# Minibinder design against a putative restriction endonuclease domain-containing protein

The target was a putative restriction endonuclease domain-containing protein from Alphaproteobacteria.

Target sequence: MTVQTPVQMDKSAFLTWAERQEENFELVRGRIVMMTGGLRGHWQIAFDLAKALDARLDPDTWAVLPEFGVDVGPSTVRFPDVVVDPADGARTDRTATAPVFIAEVLSPSSERIDLGDKAAEYLLLPSLRTYLVVAQDEPKAWVWTRTSAGFPPGPAVLDDPQAAVDIPALGIELPLSEIYRRIRFE

Starting binder sequence: MSIKERAKEILSKVSEEKKEKHPNMEKEILASLDFLLEQMENGKIKKYTNGELVSKIKEWIEEYQ

Backbone model:
């Protein structure tokens, strides 16, 4: 049985084509995948996460980039909810140059992808030091942190609302209470 | 008929079960076709025949489980 190779797609052409579309798309292994709109809570958590990062990071060193493109390998371009990249990228760049931190806010439709496929993709990025996934419906986070031995096979799970996400590569901690400051869990 | 119209015809015959399981499938496949056609027009990839494009559309549909 012959393994079918996905259609190879020019990522630069994809980024230009995507700008003209009404829908928001990612390129995933040569396929166009629709990014669904988030619920209000998703947007509020993503904003507070980016705000907490920006408040703690030197803007001359680090850029906090919500929904910025990340080139994650052959024919794949993702737009994570939050990216931290070196501040010296060109203002005309469409993708991060060397992202050190990526975060995703879970939605009901994305849980398996954010914890599985996207993790597998992001953890292969040479520059990446931390991948954070935060839940939308409970104060819970999954954190992969690169060590000298590489990324572990699974995440550390934070389910104490008083816990903080440690991000050693950036020299900061992010309290879950700040990430969820605008969210009332039911 | 155009390849885009042919794609819509093929998609119209997909089971209601698969359409309900994958509510974005039709938009994603039509977007994939649109992007692939643009790359063919711009010389970025080889020119596929309509028969080859029909086969790709059917393969893309089968990838949705």
């Amino acid at each position: 049985m012959t393994v079918q190779t996905p259609v190879q797609m020019d990522k630069s052409a994809f980024l230009t084509w995507a700008e003209r579309q009404e829908e928001n798309f990612e390129l995933v292994r040569g396929r166009i995948v629709m990014m669904t709109g988030g619920l209000r809570g998703h947007w509020q958590i993503a904003f507070d996460l980016a705000k907490a990062l920006d408040a703690r990071l030197d803007p001359d060193t680090w850029a906090v980039l919500p929904e910025f493109g990340v080139d994650v390998g052959p024919s794949t371009v993702r737009f994570p909810d939050v990216v931290v990249d070196p501040a010296d990228g060109a203002r005309t760049d469409r993708t991060a140059t060397a992202p050190v931190f990526i975060a995703e806010v879970l939605s009901p439709s994305s849980e398996r992808i954010d914890l599985g496929d996207k993790a597998a993709e992001y953890l292969l990025l040479p520059s990446l030091r931390t991948y954070l996934v935060v839940a939308q419906d409970e104060p819970k986070a999954w954190v992969w942190t690169r060590t000298s031995a590489g990324f572990p096979p699974g995440p550390a799970v934070l389910d104490d609302p008083q816990a903080a996400v440690d991000i050693p590569a950036l020299g900061i901690e992010l309290p879950l209470s700040e990430i969820y400051r605008r969210i009332r869990f039911e | 008929m155009s390849i885009k119209e042919r794609a819509k015809e093929i998609l119209s015959k997909v089971s209601e079960e698969k359409k309900e399981k994958h509510p974005n499938m039709e938009k994603e496949i039509l977007a994939s076709l649109d992007f692939l056609l643009e790359q063919m027009e711009n010389g970025k990839i080889k020119k596929y025949t309509n028969g080859e494009l029909v086969s790709k559309i059917k393969e893309w549909i089968e990838e949705y489980q």

All structures and binding outcomes described here were predicted by computation, and none was measured.

## The binder's third helix and its neighbours

The first variant changed binder aspartate 34 to glutamate and glutamate 38 to aspartate, and predicted affinity decreased sharply. In the starting design, Asp34 hydrogen-bonded to target Trp17 and Glu38 formed a salt bridge with target Arg20. Neither replacement kept a steady contact. Charge was conserved, so the altered reach of the side chains probably mattered, although their effects could not be separated.

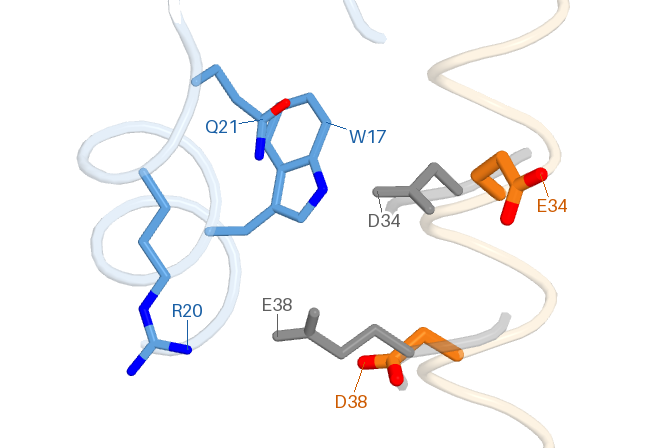
Aspartate 34 to glutamate and glutamate 38 to aspartate near target Trp17, Arg20 and Gln21, with old side chains gray, new ones orange and target residues blue. Here and below, any dashes link polar atoms that lie close in one sampled model; some don't hold up in repeat predictions, and the text doesn't count them.

Mutating asparagine 24 to phenylalanine and alanine 31 to tyrosine gave a variant that was inferior by the score to the current lead, still the starting design. Phe24 kept the packing on target Met34 and added Thr36, while Tyr31 met the same target residues as alanine had: Trp17, Phe25 and Ile32. Binder Asp34 lost its hydrogen bond, suggesting that the added rings disturbed the local fit.

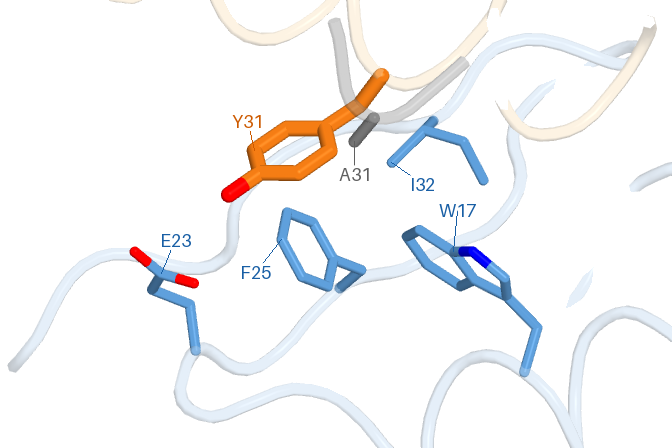
Alanine 31 to tyrosine beside target Trp17, Glu23, Phe25 and Ile32.

A variant with glutamate 28 to alanine and lysine 56 to alanine was expected to be a weaker binder. Glu28 had packed on target Val33 and Met34 and hydrogen-bonded to the Met34 backbone, while Lys56, in the fourth helix, had rested on target Val7. The alanines only grazed these residues, and were presumably too short to replace the lost contacts.

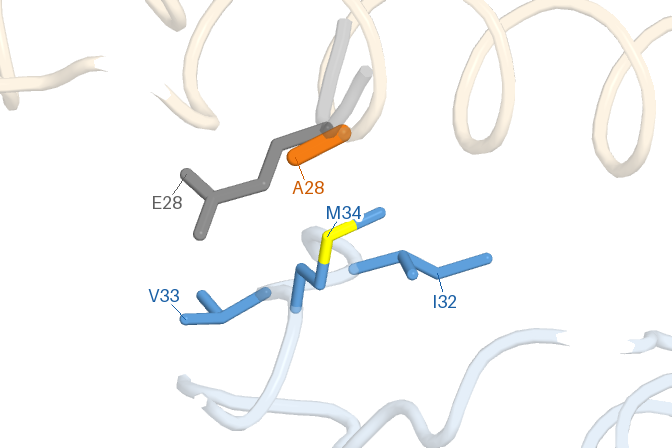
Glutamate 28 to alanine opposite target Ile32, Val33 and Met34.

Asparagine 24 to phenylalanine, phenylalanine 35 to glutamine and glutamine 39 to glycine were together predicted to be severely damaging. Phe24 again reached target Met34 and Thr36. Phe35 had covered a hydrophobic patch of target Met9, Ala13, Phe14, Trp17 and Ile32, of which glutamine retained only Met9 and Trp17. A polar amide suits such a surface poorly, and Gly39, which gave up only faint contacts, may also have loosened the helix.

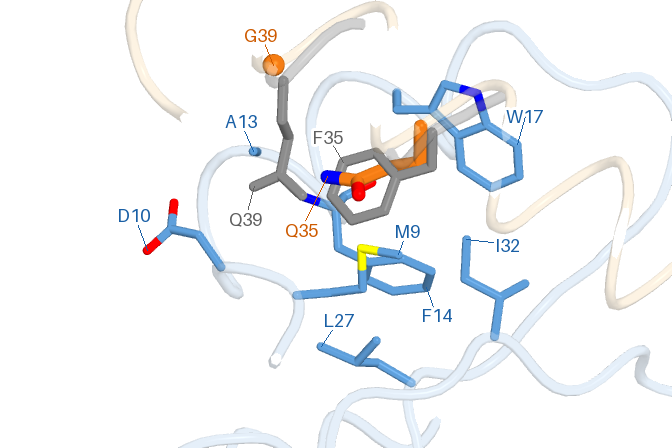
Phenylalanine 35 to glutamine and glutamine 39 to glycine, with target Met9, Asp10, Ala13, Phe14, Trp17 and Ile32.

Alanine 31 to lysine, paired with lysine 44 to arginine, was predicted to be tolerated, with essentially no change, and the starting design remained the current lead. Lys31 preserved alanine's packing and added a hydrogen bond to target Gln21. In the binder's loop, Arg44 kept the salt bridge to target Asp10 and also touched Ala13. These gains may have offset the loss of binder Asp34's hydrogen bond.

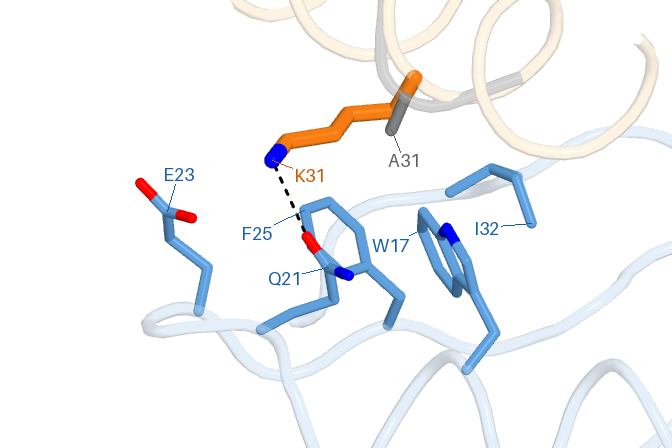
Alanine 31 to lysine among target Trp17, Gln21, Phe25 and Ile32.

## The target's strands, helix and N-terminal loop

Predicted affinity increased with serine 32 to methionine, glutamate 38 to aspartate and lysine 56 to phenylalanine. Ser32 had touched target Ile32 and hydrogen-bonded to its backbone; methionine traded that bond for broader packing on target Met9, Arg31 and Ile32. Phe56 added target Pro6 to the existing Val7 contact. This time Asp38 held the salt bridge to target Arg20 and also packed on Trp17, so shortening this side chain was not necessarily harmful. Greater nonpolar coverage plausibly explained the gain, though no mutation was isolated. All three were carried forward in the current lead.

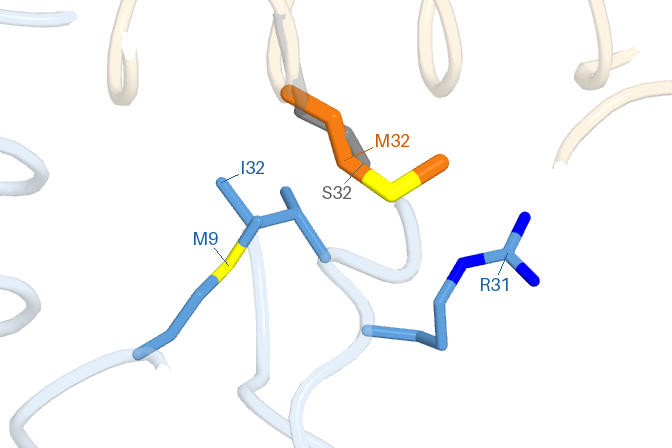
Serine 32 to methionine beside target Met9, Arg31 and Ile32.

Against this lead, aspartate 34 to alanine with glutamate 59 to isoleucine was inferior by the score. Alanine could not hydrogen-bond to target Trp17. Ile59 packed on target Val3, where glutamate had merely brushed the N-terminal loop, but this apparently did not compensate. Binder Trp60 also lost a backbone hydrogen bond with target Arg31.

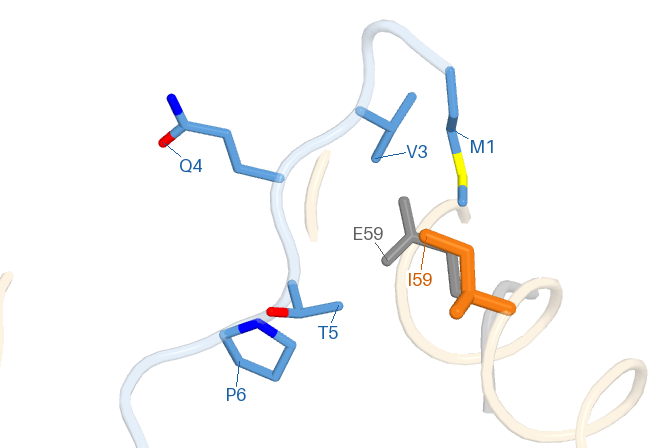
Glutamate 59 to isoleucine along target Val3, Gln4, Thr5 and Pro6.

The next variant combined phenylalanine 35 to leucine, aspartate 38 to histidine and glutamine 39 to arginine, and was expected to bind more weakly. Leu35 reached the same target residues as phenylalanine, and Arg39 gained a hydrogen bond to the target Gln8 backbone. His38, however, lost both the packing on target Trp17 and the salt bridge to Arg20. Removing the negative charge was one likely cost, and leucine may have filled the patch less completely.

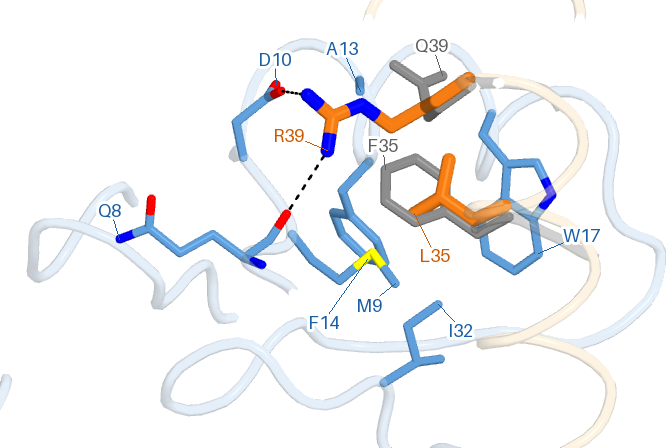
Phenylalanine 35 to leucine and glutamine 39 to arginine, with target Gln8, Met9, Ala13, Phe14, Trp17 and Ile32.

With alanine 31 to tyrosine and glutamine 39 to arginine, predicted affinity decreased greatly. Tyr31 extended alanine's contacts with target Trp17 and Phe25 to Ile32 and Glu23, hydrogen-bonding to the latter. Arg39, like glutamine, scarcely reached target Ala13. Meanwhile binder Asp34 lost its hydrogen bond, and Phe35 lost target Phe14 and Ile32. A rigid ring at position 31 seemed to displace its neighbours, whereas flexible lysine had been accommodated.

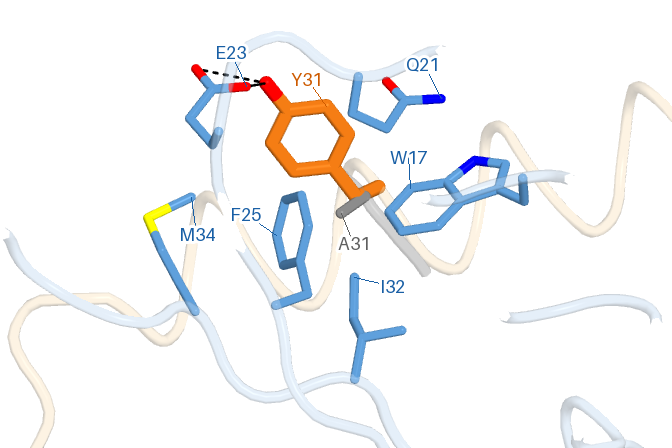
Alanine 31 to tyrosine among target Trp17, Glu23, Phe25 and Ile32.

Glutamate 28 to leucine together with aspartate 34 to proline was predicted to be highly damaging. The complex could not be modelled with confidence, so the new contacts were unknown. Neither side chain could make the original hydrogen bonds, to the target Met34 backbone and Trp17 respectively, and proline may have distorted the binder's helix.

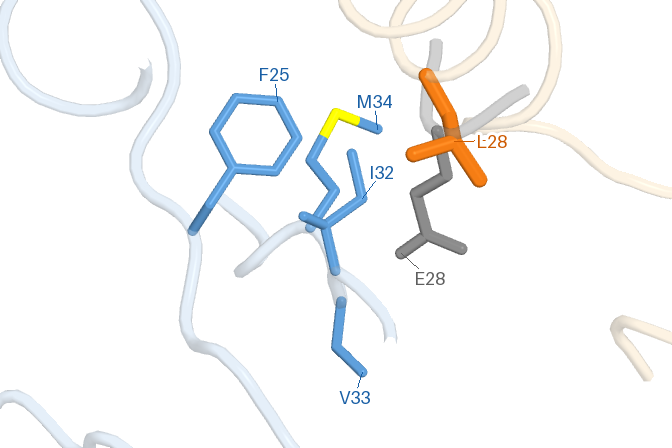
Glutamate 28 to leucine near target Phe25, Ile32, Val33 and Met34.

A variant carrying phenylalanine 35 to tyrosine, leucine 36 to methionine and glutamate 63 to tyrosine was far inferior by the score. Tyr35 lost target Phe14, perhaps because its hydroxyl suited the nonpolar patch poorly. Leu36 had packed on target Val7, whereas methionine only skimmed Pro6. Tyr63 touched target Val3 and Arg31 but could not retain the salt bridge to that arginine. Any of these losses could have contributed.

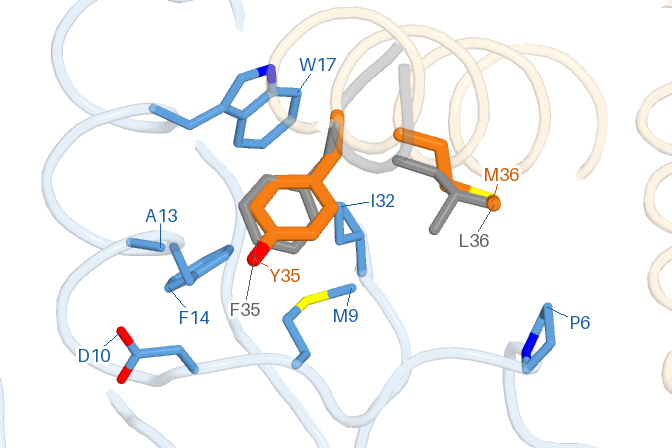
Phenylalanine 35 to tyrosine and leucine 36 to methionine, with target Pro6, Met9, Phe14, Trp17 and Ile32.

Changing aspartate 34 to glutamate and leucine 36 to isoleucine decreased predicted affinity. Glutamate again failed to hydrogen-bond to target Trp17, and isoleucine lost leucine's contact with target Val7 without finding another. Both mutations preserved chemical character, which suggested that length and branching mattered here.

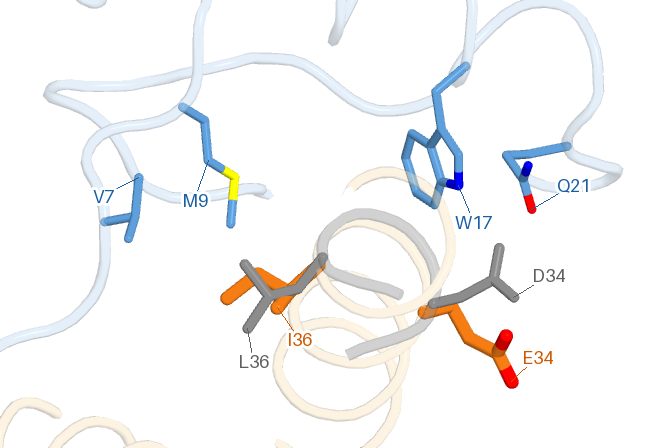
Aspartate 34 to glutamate and leucine 36 to isoleucine near target Val7, Met9, Trp17 and Gln21.

## Around target Arg31

Asparagine 24 to leucine with glutamate 28 to tyrosine was predicted to be advantageous. Leu24 made less contact with target Met34 than asparagine had. Tyr28 left glutamate's site on target Val33 and Met34, instead packing on Ile32 and hydrogen-bonding to its backbone and to Arg31. A ring with a polar tip plausibly suited this exposed strand, which offers both nonpolar surface and hydrogen-bonding groups. Binder Phe35 also exchanged target Ala13 for Leu27. Both mutations entered the current lead.

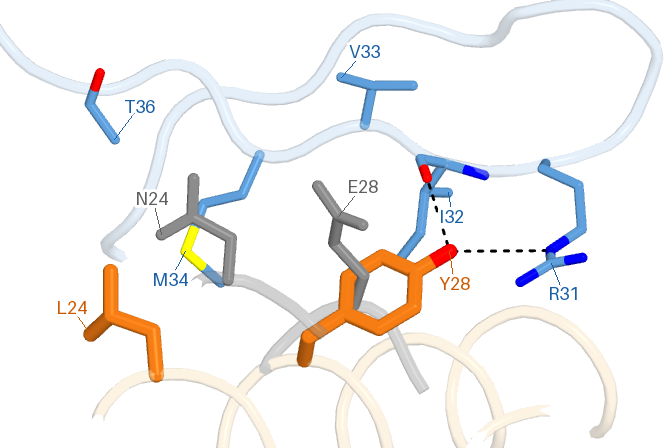
Glutamate 28 to tyrosine and asparagine 24 to leucine along target Arg31, Ile32, Val33, Met34 and Thr36.

Reverting tyrosine 28 to glutamate while changing glutamate 63 to aspartate gave an expected weaker binder. Glu28 returned to target Val33 and Met34, abandoning tyrosine's hydrogen bonds, and binder Lys27 lost its salt bridge to target Glu23. Asp63 still paired with target Arg31, so the reversion was the likelier cause, although it was not tested alone.

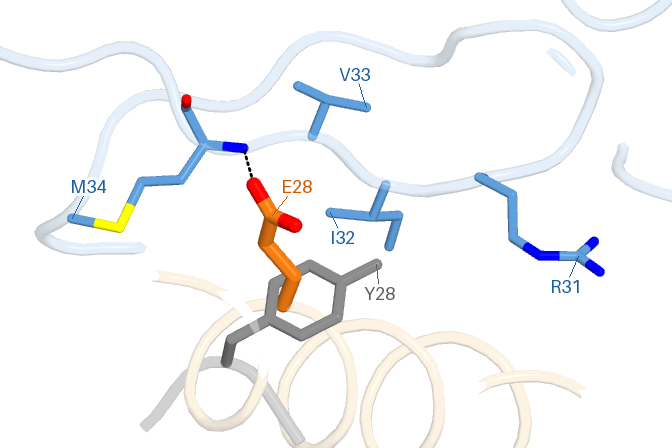
Tyrosine 28 to glutamate beside target Arg31, Ile32, Val33 and Met34.

Leucine 36 to aspartate, tyrosine 48 to glycine and glutamate 52 to lysine together caused a large decrease in predicted affinity. Leu36 and the loop residue Tyr48 had packed on target Pro6, and Glu52 on target Val3; all these contacts disappeared. Asp36 formed a salt bridge with target Arg31, but binder Tyr28 and Met32 lost their hold on that arginine. The new charge pair apparently could not repay the lost packing.

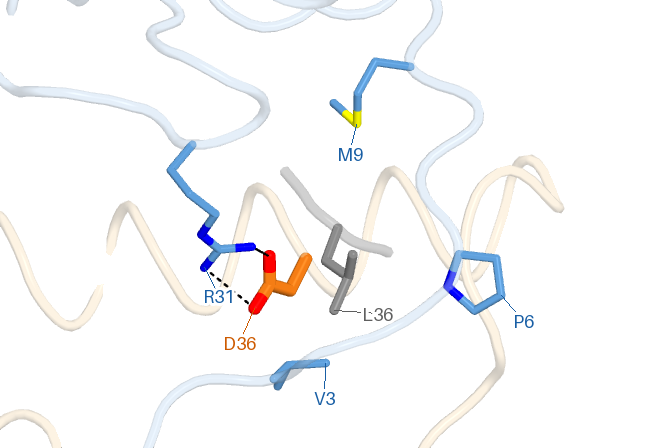
Leucine 36 to aspartate near target Val3, Pro6, Met9 and Arg31.

## What the target wants from a binder

The best design, far superior to the start by the score and with a confidently predicted interface, carried Leu24, Tyr28, Met32, Asp38 and Phe56 as its mutations.

Final binder sequence: MSIKERAKEILSKVSEEKKEKHPLMEKYILAMLDFLLDQMENGKIKKYTNGELVSFIKEWIEEYQ

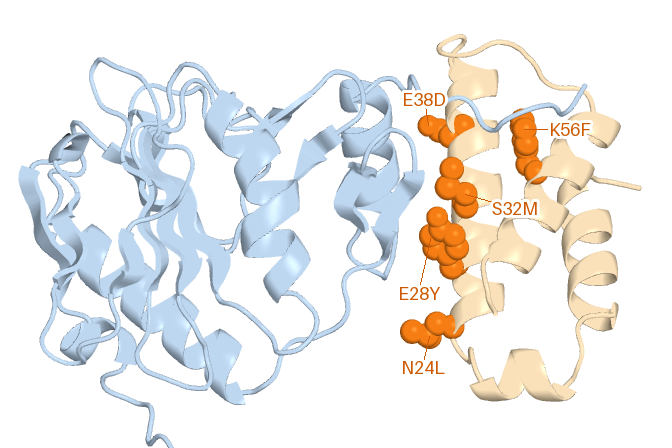
The whole final complex, with the target pale blue, the binder pale orange and side chains that differ from the start as orange spheres.

The predictions favored a hydrophobic centre, with binder Phe35 on target Met9, Phe14, Trp17, Leu27 and Ile32. Beside it, they favored a hydrogen-bonding aromatic at binder position 28 and a flexible nonpolar side chain at 32, both against target Arg31 and Ile32. Binder Leu36, Tyr48 and Phe56 supplied nonpolar cover for the target's N-terminal loop around Pro6.

Around this centre, the preferred design had a short acid at position 34 for target Trp17, acids at 38 and 63 for target Arg20 and Arg31, and bases at 27 and 44 for target Glu23 and Asp10. The predictions disfavored variants with tyrosine at 31, polar groups at 35, replacements for Asp34 or Leu36, or glycine or proline in the binding helix. Because mutations always came in combination, these preferences remained inferences about individual positions.